Scientist: The target is RidA, a bacterial enamine deaminase. What sort of site does our antibody Fv face?

Colleague: A surface made of helices and neighboring loops. All the structures and outcomes here are computed rather than measured, with effects on binding inferred from modelled complexes.

Scientist: Here is the target sequence: MEKQFYSGTWQQQRAFSPAVATTGGRTLWVAGHGGLHGADKPLDGDFDGQARQAFKNLAATLEGAGGKLTDIVTMTVFIIDARYGERFIEIRKEFFPSGEYPASALITAAGFARPNMMVEIQCVAVVPE

And here is the starting design: VH: QVQLVQSGAEVKKPGSSVKVSCKASGYTFSASFAHWVRQAPGQGLEWMGEILVNSKVTDYNQRFKGRVTITADESTSTAYMELSSLRSEDTAVYYCARYGGKIPFALAIWGQGTLVTVSS VL: DIVMTQTPLSLSVTPGQPASISCRSSQSLEFEDGVTLLHWYLQKPGQSPQLLIYEVSKRASGVPDRFSGSGSGTDFTLKISRVEAEDVGVYYCMQSVYYPYTFGQGTKLEIK

In silico complex, binder last:
Amino acid sequence: MEKQFYSGTWQQQRAFSPAVATTGGRTLWVAGHGGLHGADKPLDGDFDGQARQAFKNLAATLEGAGGKLTDIVTMTVFIIDARYGERFIEIRKEFFPSGEYPASALITAAGFARPNMMVEIQCVAVVPE
Amino acid sequence: QVQLVQSGAEVKKPGSSVKVSCKASGYTFSASFAHWVRQAPGQGLEWMGEILVNSKVTDYNQRFKGRVTITADESTSTAYMELSSLRSEDTAVYYCARYGGKIPFALAIWGQGTLVTVSS
Amino acid sequence: DIVMTQTPLSLSVTPGQPASISCRSSQSLEFEDGVTLLHWYLQKPGQSPQLLIYEVSKRASGVPDRFSGSGSGTDFTLKISRVEAEDVGVYYCMQSVYYPYTFGQGTKLEIK
Repeated sequence: MEKQFYSGTWQQQRAFSPAVATTGGRTLWVAGHGGLHGADKPLDGDFDGQARQAFKNLAATLEGAGGKLTDIVTMTVFIIDARYGERFIEIRKEFFPSGEYPASALITAAGFARPNMMVEIQCVAVVPE
Repeated sequence: QVQLVQSGAEVKKPGSSVKVSCKASGYTFSASFAHWVRQAPGQGLEWMGEILVNSKVTDYNQRFKGRVTITADESTSTAYMELSSLRSEDTAVYYCARYGGKIPFALAIWGQGTLVTVSS
Repeated sequence: DIVMTQTPLSLSVTPGQPASISCRSSQSLEFEDGVTLLHWYLQKPGQSPQLLIYEVSKRASGVPDRFSGSGSGTDFTLKISRVEAEDVGVYYCMQSVYYPYTFGQGTKLEIK
């Protein structure tokens, strides 16, 4: 399995790659993950808490499927308000410390399946096989 | 064959620090969380904190804020917990633990425990 | 912090008889996602804790079917249909819904 992160210019500052190429491996089609559980109280109104928890929830799902966060090749990120975009970018940097980021779109949504959700991350990962 | 093997018992003086190691085998260490839980003699279990190994993101129980540091070394598949400014009430068995591979958010696999004794 | 309260704190049981342990959380563990991260552990004398039941009612691998869990919201129960000598130890409930993760104070089970 081979993976190449294409270098961006401005994209790197926003913690994503303009493209990621893979050859081989097993493709994981990963459902959207929010961050409403596994934190120190209900995360209503706590965007940073929900974003960090969404990444932890993804990490747990990926581990169960034989992968890890760095196996994510692309993600679509939904946030409840565009004013959280910069905050999400900073949080994403915490979870990809090598600076090798997945491809990404960051989208403001009108809402989610649950009224208290503020962020949801759907992704595709490619894991060793 | 998933195993967590911890460093041996330690005797420490008040005011010092201890660093307990937890070597993982039988799974992809970098993909997982490592947790630390302690148990004072004759007492219950107390969660200390966690690390997501590949990102190094940590979360700590606030009662240990400023005294506990959890780290991981991917090259040796080893997690560490360091507790500073030791007091006699820190005398406890310290466990590392991880989630089950198919059982997220439940501490399914535990190390054998490391007794740390803090005495003057 | 979520306080987990177990009752009784000590239990002495004749072999072959049932046992029941209650765990109550200081706030609901039932989240809007429908997942209840309430778990049960057994710590046998001189050993590390071992997972018995996860997510209220699911038995961990290798756990006999005489162990069962139930409950919702704030009230949870671990039942042992027929206590055996190997069941001696301290039972803990644990929640992983909210940081910090917290354990009940433990229920010591002994054989009469």

I'll mark heavy-chain residues H: and light-chain residues L:, leaving target residues unprefixed. Numbering is sequential along each chain. Each variant is built on and compared with the baseline, the best design so far. What happens with H:S55G and L:Y98P together?

Colleague: H:S55 in CDR-H2 rests against F95, while L:Y98 in CDR-L3 lies against A39, K41 and P42. The pair is predicted to be very damaging. No reliable binding arrangement emerges, so there are no new contacts to describe. Both replacements remove a contacting side chain and alter backbone freedom, so either could be responsible. The starting design remains the baseline.

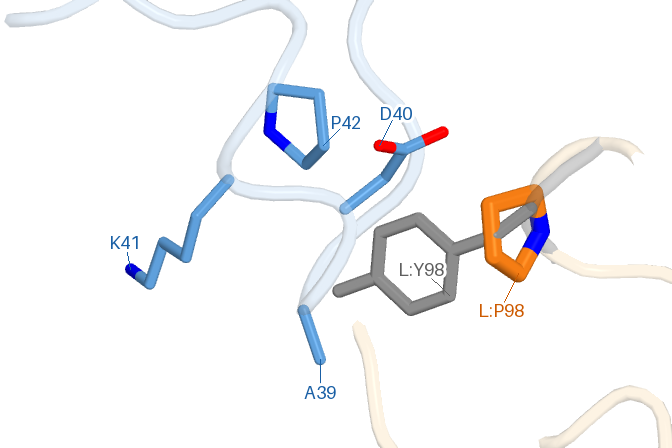
L:Y98P beside target A39, D40, K41 and P42, with the old side chain in gray, the new one in orange and target residues in blue. The close-ups each come from a single predicted structure, whose polar contacts are dashed; a bond that most other predictions lack is treated as absent in the text.

Scientist: What about H:S32T with H:F33I, in CDR-H1?

Colleague: H:S32 grazes E63, and the H:F33 ring sits against K56 and A59 on a target helix. This variant is expected to be a much weaker binder, and its placement on the target is uncertain. Isoleucine may be a poor substitute for the flat ring, or two adjacent beta-branched residues may strain the loop. Neither replacement is kept.

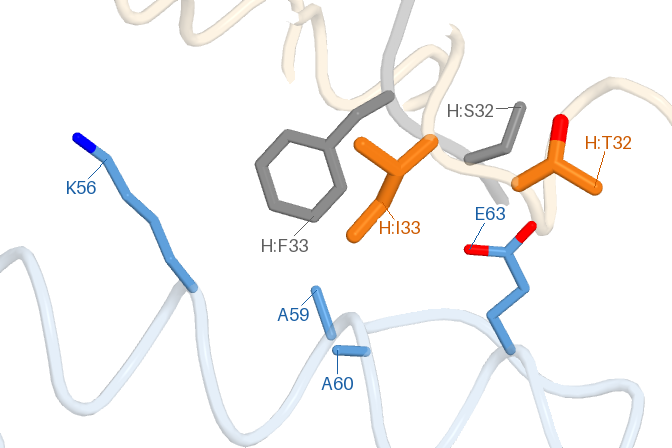
H:S32T and H:F33I with target K56, A59, A60 and E63.

Scientist: How does H:N54I with L:F31D fare?

Colleague: H:N54 in CDR-H2 only brushes K68, L69, T70 and P97, while L:F31 in CDR-L1 leans on L36 and H37. The predicted effect is strongly positive, and both replacements enter the baseline. H:I54 now nestles against T70, whereas L:D31 hardly reaches L36 and H37. Isoleucine may offer the threonine's methyl group a better nonpolar partner, and aspartate may suit a partly exposed position better than phenylalanine. Since they arrive together, neither can take the credit alone.

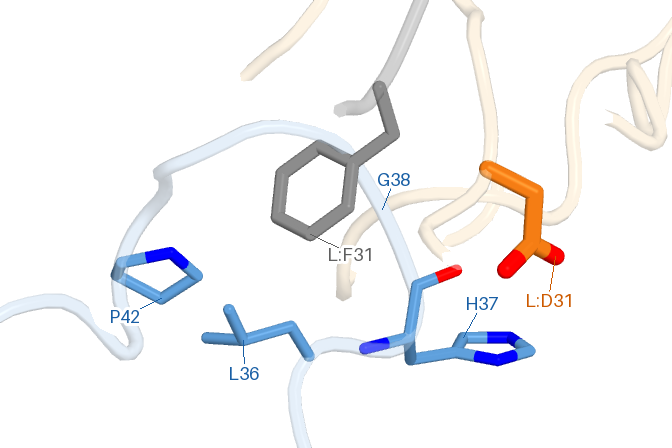
L:F31D near target L36, H37, G38 and P42.

Scientist: On that baseline, what does H:S32R do?

Colleague: The serine has just a glancing contact with E63. Arginine is predicted to impair binding severely, leaving no trustworthy model of the complex, and it is dropped. A positive charge near a glutamate sounds attractive, but there may be little room here. That would also fit the variant containing threonine, although it carries a second replacement.

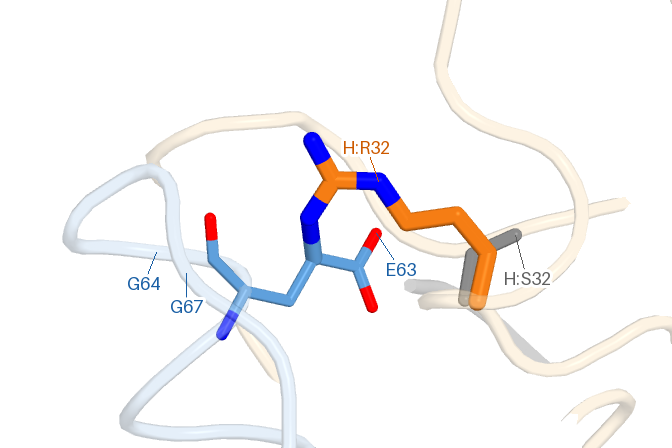
H:S32R alongside target E63, G64 and G67.

Scientist: And H:Y27H combined with L:Y99H?

Colleague: H:Y27 in CDR-H1 skims E63, and L:Y99 in CDR-L3 hydrogen-bonds to K56. The predicted effect is strongly negative, so both tyrosines stay. H:H27 has no consistent target contact, and L:H99 rests on D40 without the bond to K56. The shorter histidine probably cannot reach the lysine, though the heavy-chain replacement may contribute too.

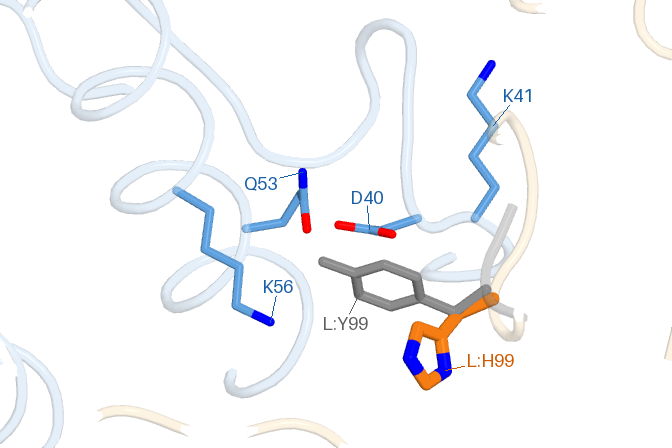
L:Y99H with target D40, K41, Q53 and K56.

Scientist: Suppose the replacements are H:V57M and L:L37N.

Colleague: H:V57 in CDR-H2 sits against E94 and F95, while L:L37 in CDR-L1 makes no lasting contact with the target. A much weaker binder is expected, and the baseline stands. H:M57 keeps both neighbors and adds R52, and L:N37 brushes G38. Elsewhere, H:I54 gains L69 and L:D31 hydrogen-bonds to the G38 backbone, but H:F33 loses A59 and H:F105 loses N57. The new contacts may come at the cost of shifting those two rings on the helix.

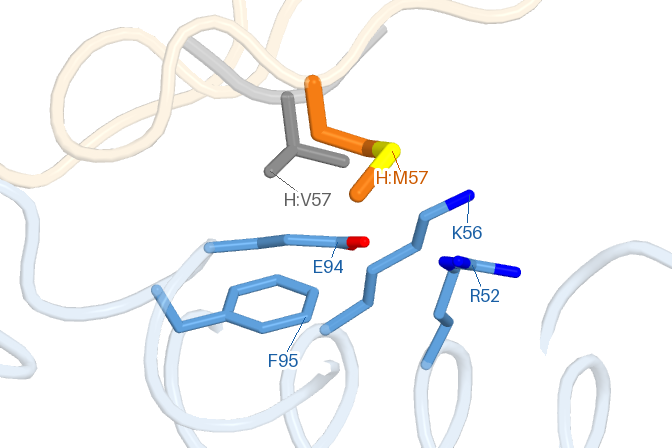
H:V57M among target R52, K56, E94 and F95.

Scientist: What about H:E50D and H:L52F, both in CDR-H2?

Colleague: H:E50 forms a salt bridge with K56, and H:L52 fits against A59 and F95. These replacements are predicted to be highly damaging and are not carried forward. The complex has no dependable geometry. Aspartate keeps the charge but may fall short of K56, while phenylalanine may crowd the space that leucine fills.

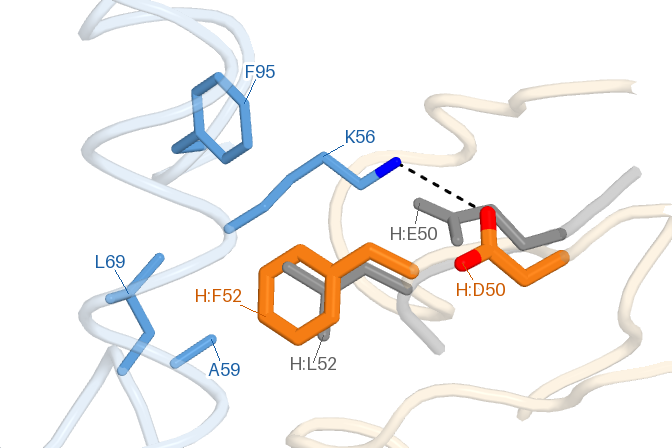
H:E50D and H:L52F with target K56, A59, L69 and F95.

Scientist: How does L:V97P compare?

Colleague: This CDR-L3 valine lightly touches G38 and A39. Proline is predicted to be tolerated, with essentially no change, so the baseline keeps valine. L:P97 makes similarly faint contacts, now with H37 and D40, which suggests that neither side chain contributes much.

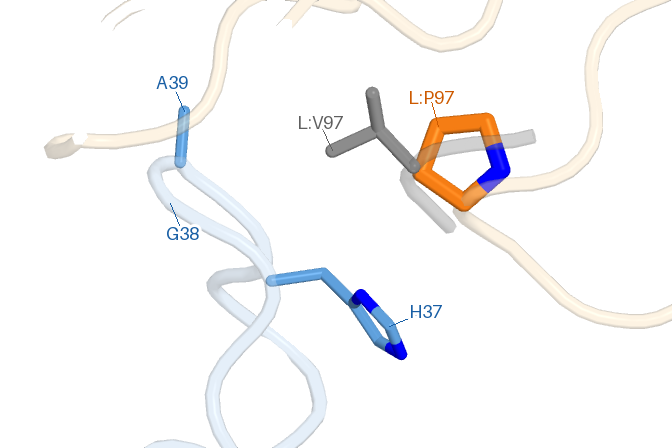
L:V97P beside target H37, G38 and A39.

Scientist: And L:S96Y, next to it?

Colleague: L:S96 has no regular partner on the target. Tyrosine is predicted to impair binding, so serine stays. The new ring only grazes H37, perhaps too little to repay the cost of accommodating it in CDR-L3.

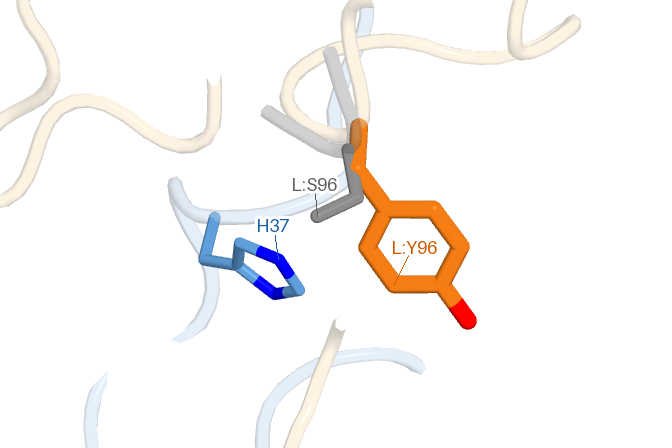
L:S96Y with target H37.

Scientist: Back in CDR-H1, what does H:A31G do?

Colleague: H:A31 lies against E63 and K68. The predicted effect is about neutral, and alanine is retained. Glycine makes only light contact with A59, E63, G67 and K68, while H:I54 picks up packing against K68. That gain may offset the missing methyl group.

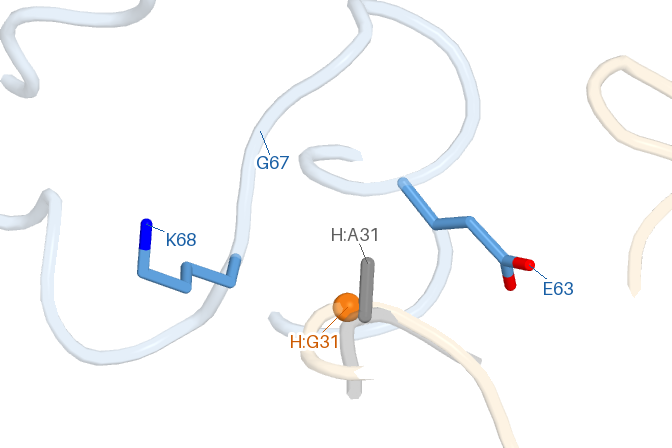
H:A31G near target E63, G67 and K68.

Scientist: What happens with H:F105L in CDR-H3?

Colleague: The phenylalanine rests on N57 and A60 of the target helix. With leucine, the Fv is expected to be a far weaker binder, so the baseline is unchanged. H:L105 loses both contacts and merely brushes H37, although H:I54 again gains K68. Hydrophobic character alone seems insufficient here, and the ring's reach and flat face probably matter.

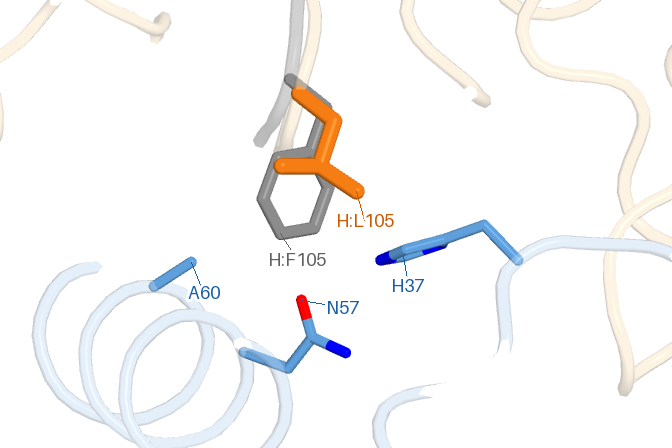
H:F105L with target H37, N57 and A60.

Scientist: How about H:P104W in the same loop?

Colleague: H:P104 just reaches A60. Tryptophan is predicted to be damaging and is not adopted. It does settle against T61, so the contacts don't explain the result. Proline's rigidity may help shape CDR-H3, or the indole may be too bulky.

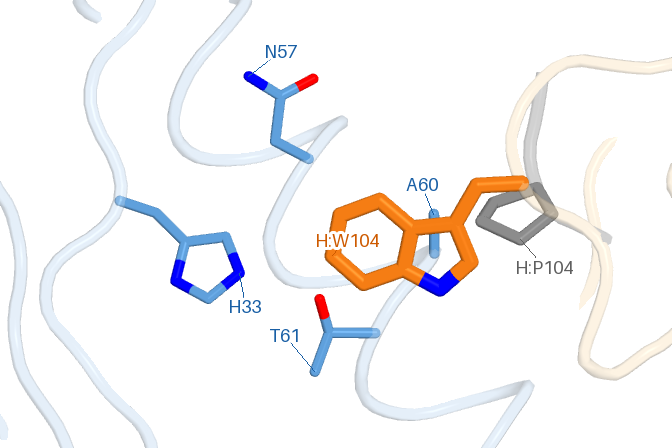
H:P104W among target H33, N57, A60 and T61.

Scientist: What does L:Y98D do?

Colleague: In the current baseline, L:Y98 leans on K41. Aspartate is predicted to improve binding and joins the baseline. It forms a salt bridge with K41 and sits against H37. Nearby, L:E32 gains hydrogen bonds to the backbones of G34 and G35, and L:Y99 gains packing against H37. Pairing with the lysine's charge plausibly helps the light chain settle along this target loop.

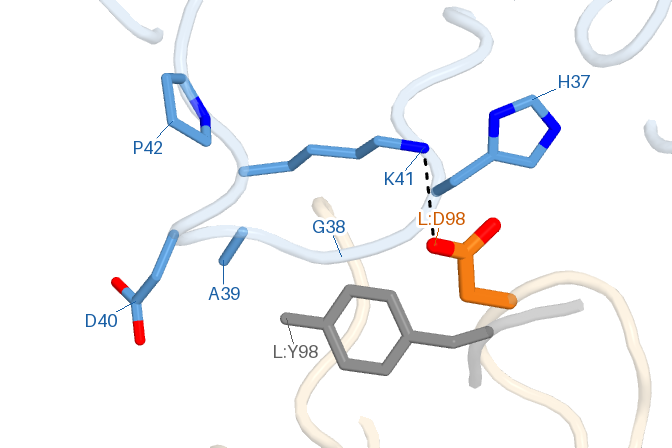
L:Y98D beside the target stretch from H37 to P42.

Scientist: And H:F105D together with L:D98S?

Colleague: H:F105 covers N57 and A60, and L:D98 has its H37 contact and K41 salt bridge. The predicted effect is sharply negative, so neither replacement is kept. H:D105 holds no stable target contact, and L:S98 only skims H37. The L:V97 backbone gains a hydrogen bond to H37, but H:K102 loses its bond to the G64 backbone and L:Y99 comes off H37. Losing the ring and losing the salt bridge probably both matter, judging by the single replacements at these positions, but their shares cannot be separated.

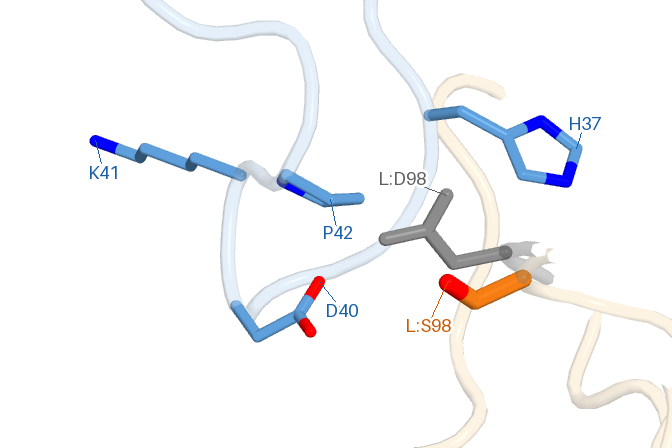
L:D98S with target H37, D40, K41 and P42.

Scientist: Which design comes out best overall?

Colleague: The one carrying H:N54I, L:F31D and L:Y98D. Its interface is modelled with confidence, and it is expected to be a much stronger binder than the starting design. Its sequence is: VH: QVQLVQSGAEVKKPGSSVKVSCKASGYTFSASFAHWVRQAPGQGLEWMGEILVISKVTDYNQRFKGRVTITADESTSTAYMELSSLRSEDTAVYYCARYGGKIPFALAIWGQGTLVTVSS VL: DIVMTQTPLSLSVTPGQPASISCRSSQSLEDEDGVTLLHWYLQKPGQSPQLLIYEVSKRASGVPDRFSGSGSGTDFTLKISRVEAEDVGVYYCMQSVDYPYTFGQGTKLEIK

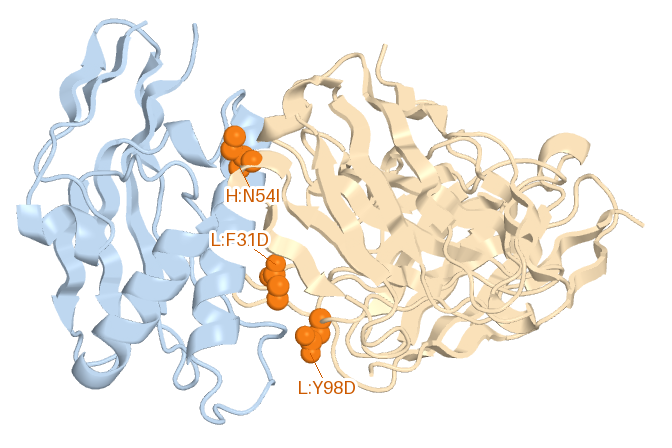
The whole final complex, with the target in pale blue, the binder in pale orange and the side chains that differ from the start as orange spheres.

Scientist: So what does this target want from a binder?

Colleague: The predictions favor aromatic rings against the helix, with H:F105 on N57 and A60, and H:F33 on K56 and A59. The evidence is clearest for H:F105, which is also replaced on its own. Beside them, the favored design uses aliphatic side chains at H:L52, H:I54 and H:V57, plus the small H:S55, to cover A59, T70, E94 and F95.

Around that packing, the models favor complementary charges and hydrogen bonds. K56 meets H:E50, H:D59 and L:Y99, E63 meets H:R98 and H:S32, and K41 pairs with L:D98. The target backbone accepts hydrogen bonds from H:K102 and L:E32. H:I54 and L:D31 are supported only as a pair, and there is some latitude at H:A31 and L:V97.

The predictions argue against bulky replacements at H:S32, H:P104 and L:S96, and against removing the H:F105 ring. Less directly, they also discourage shortening the partners of K56, or adding contacts at the expense of the aromatic packing on the helix.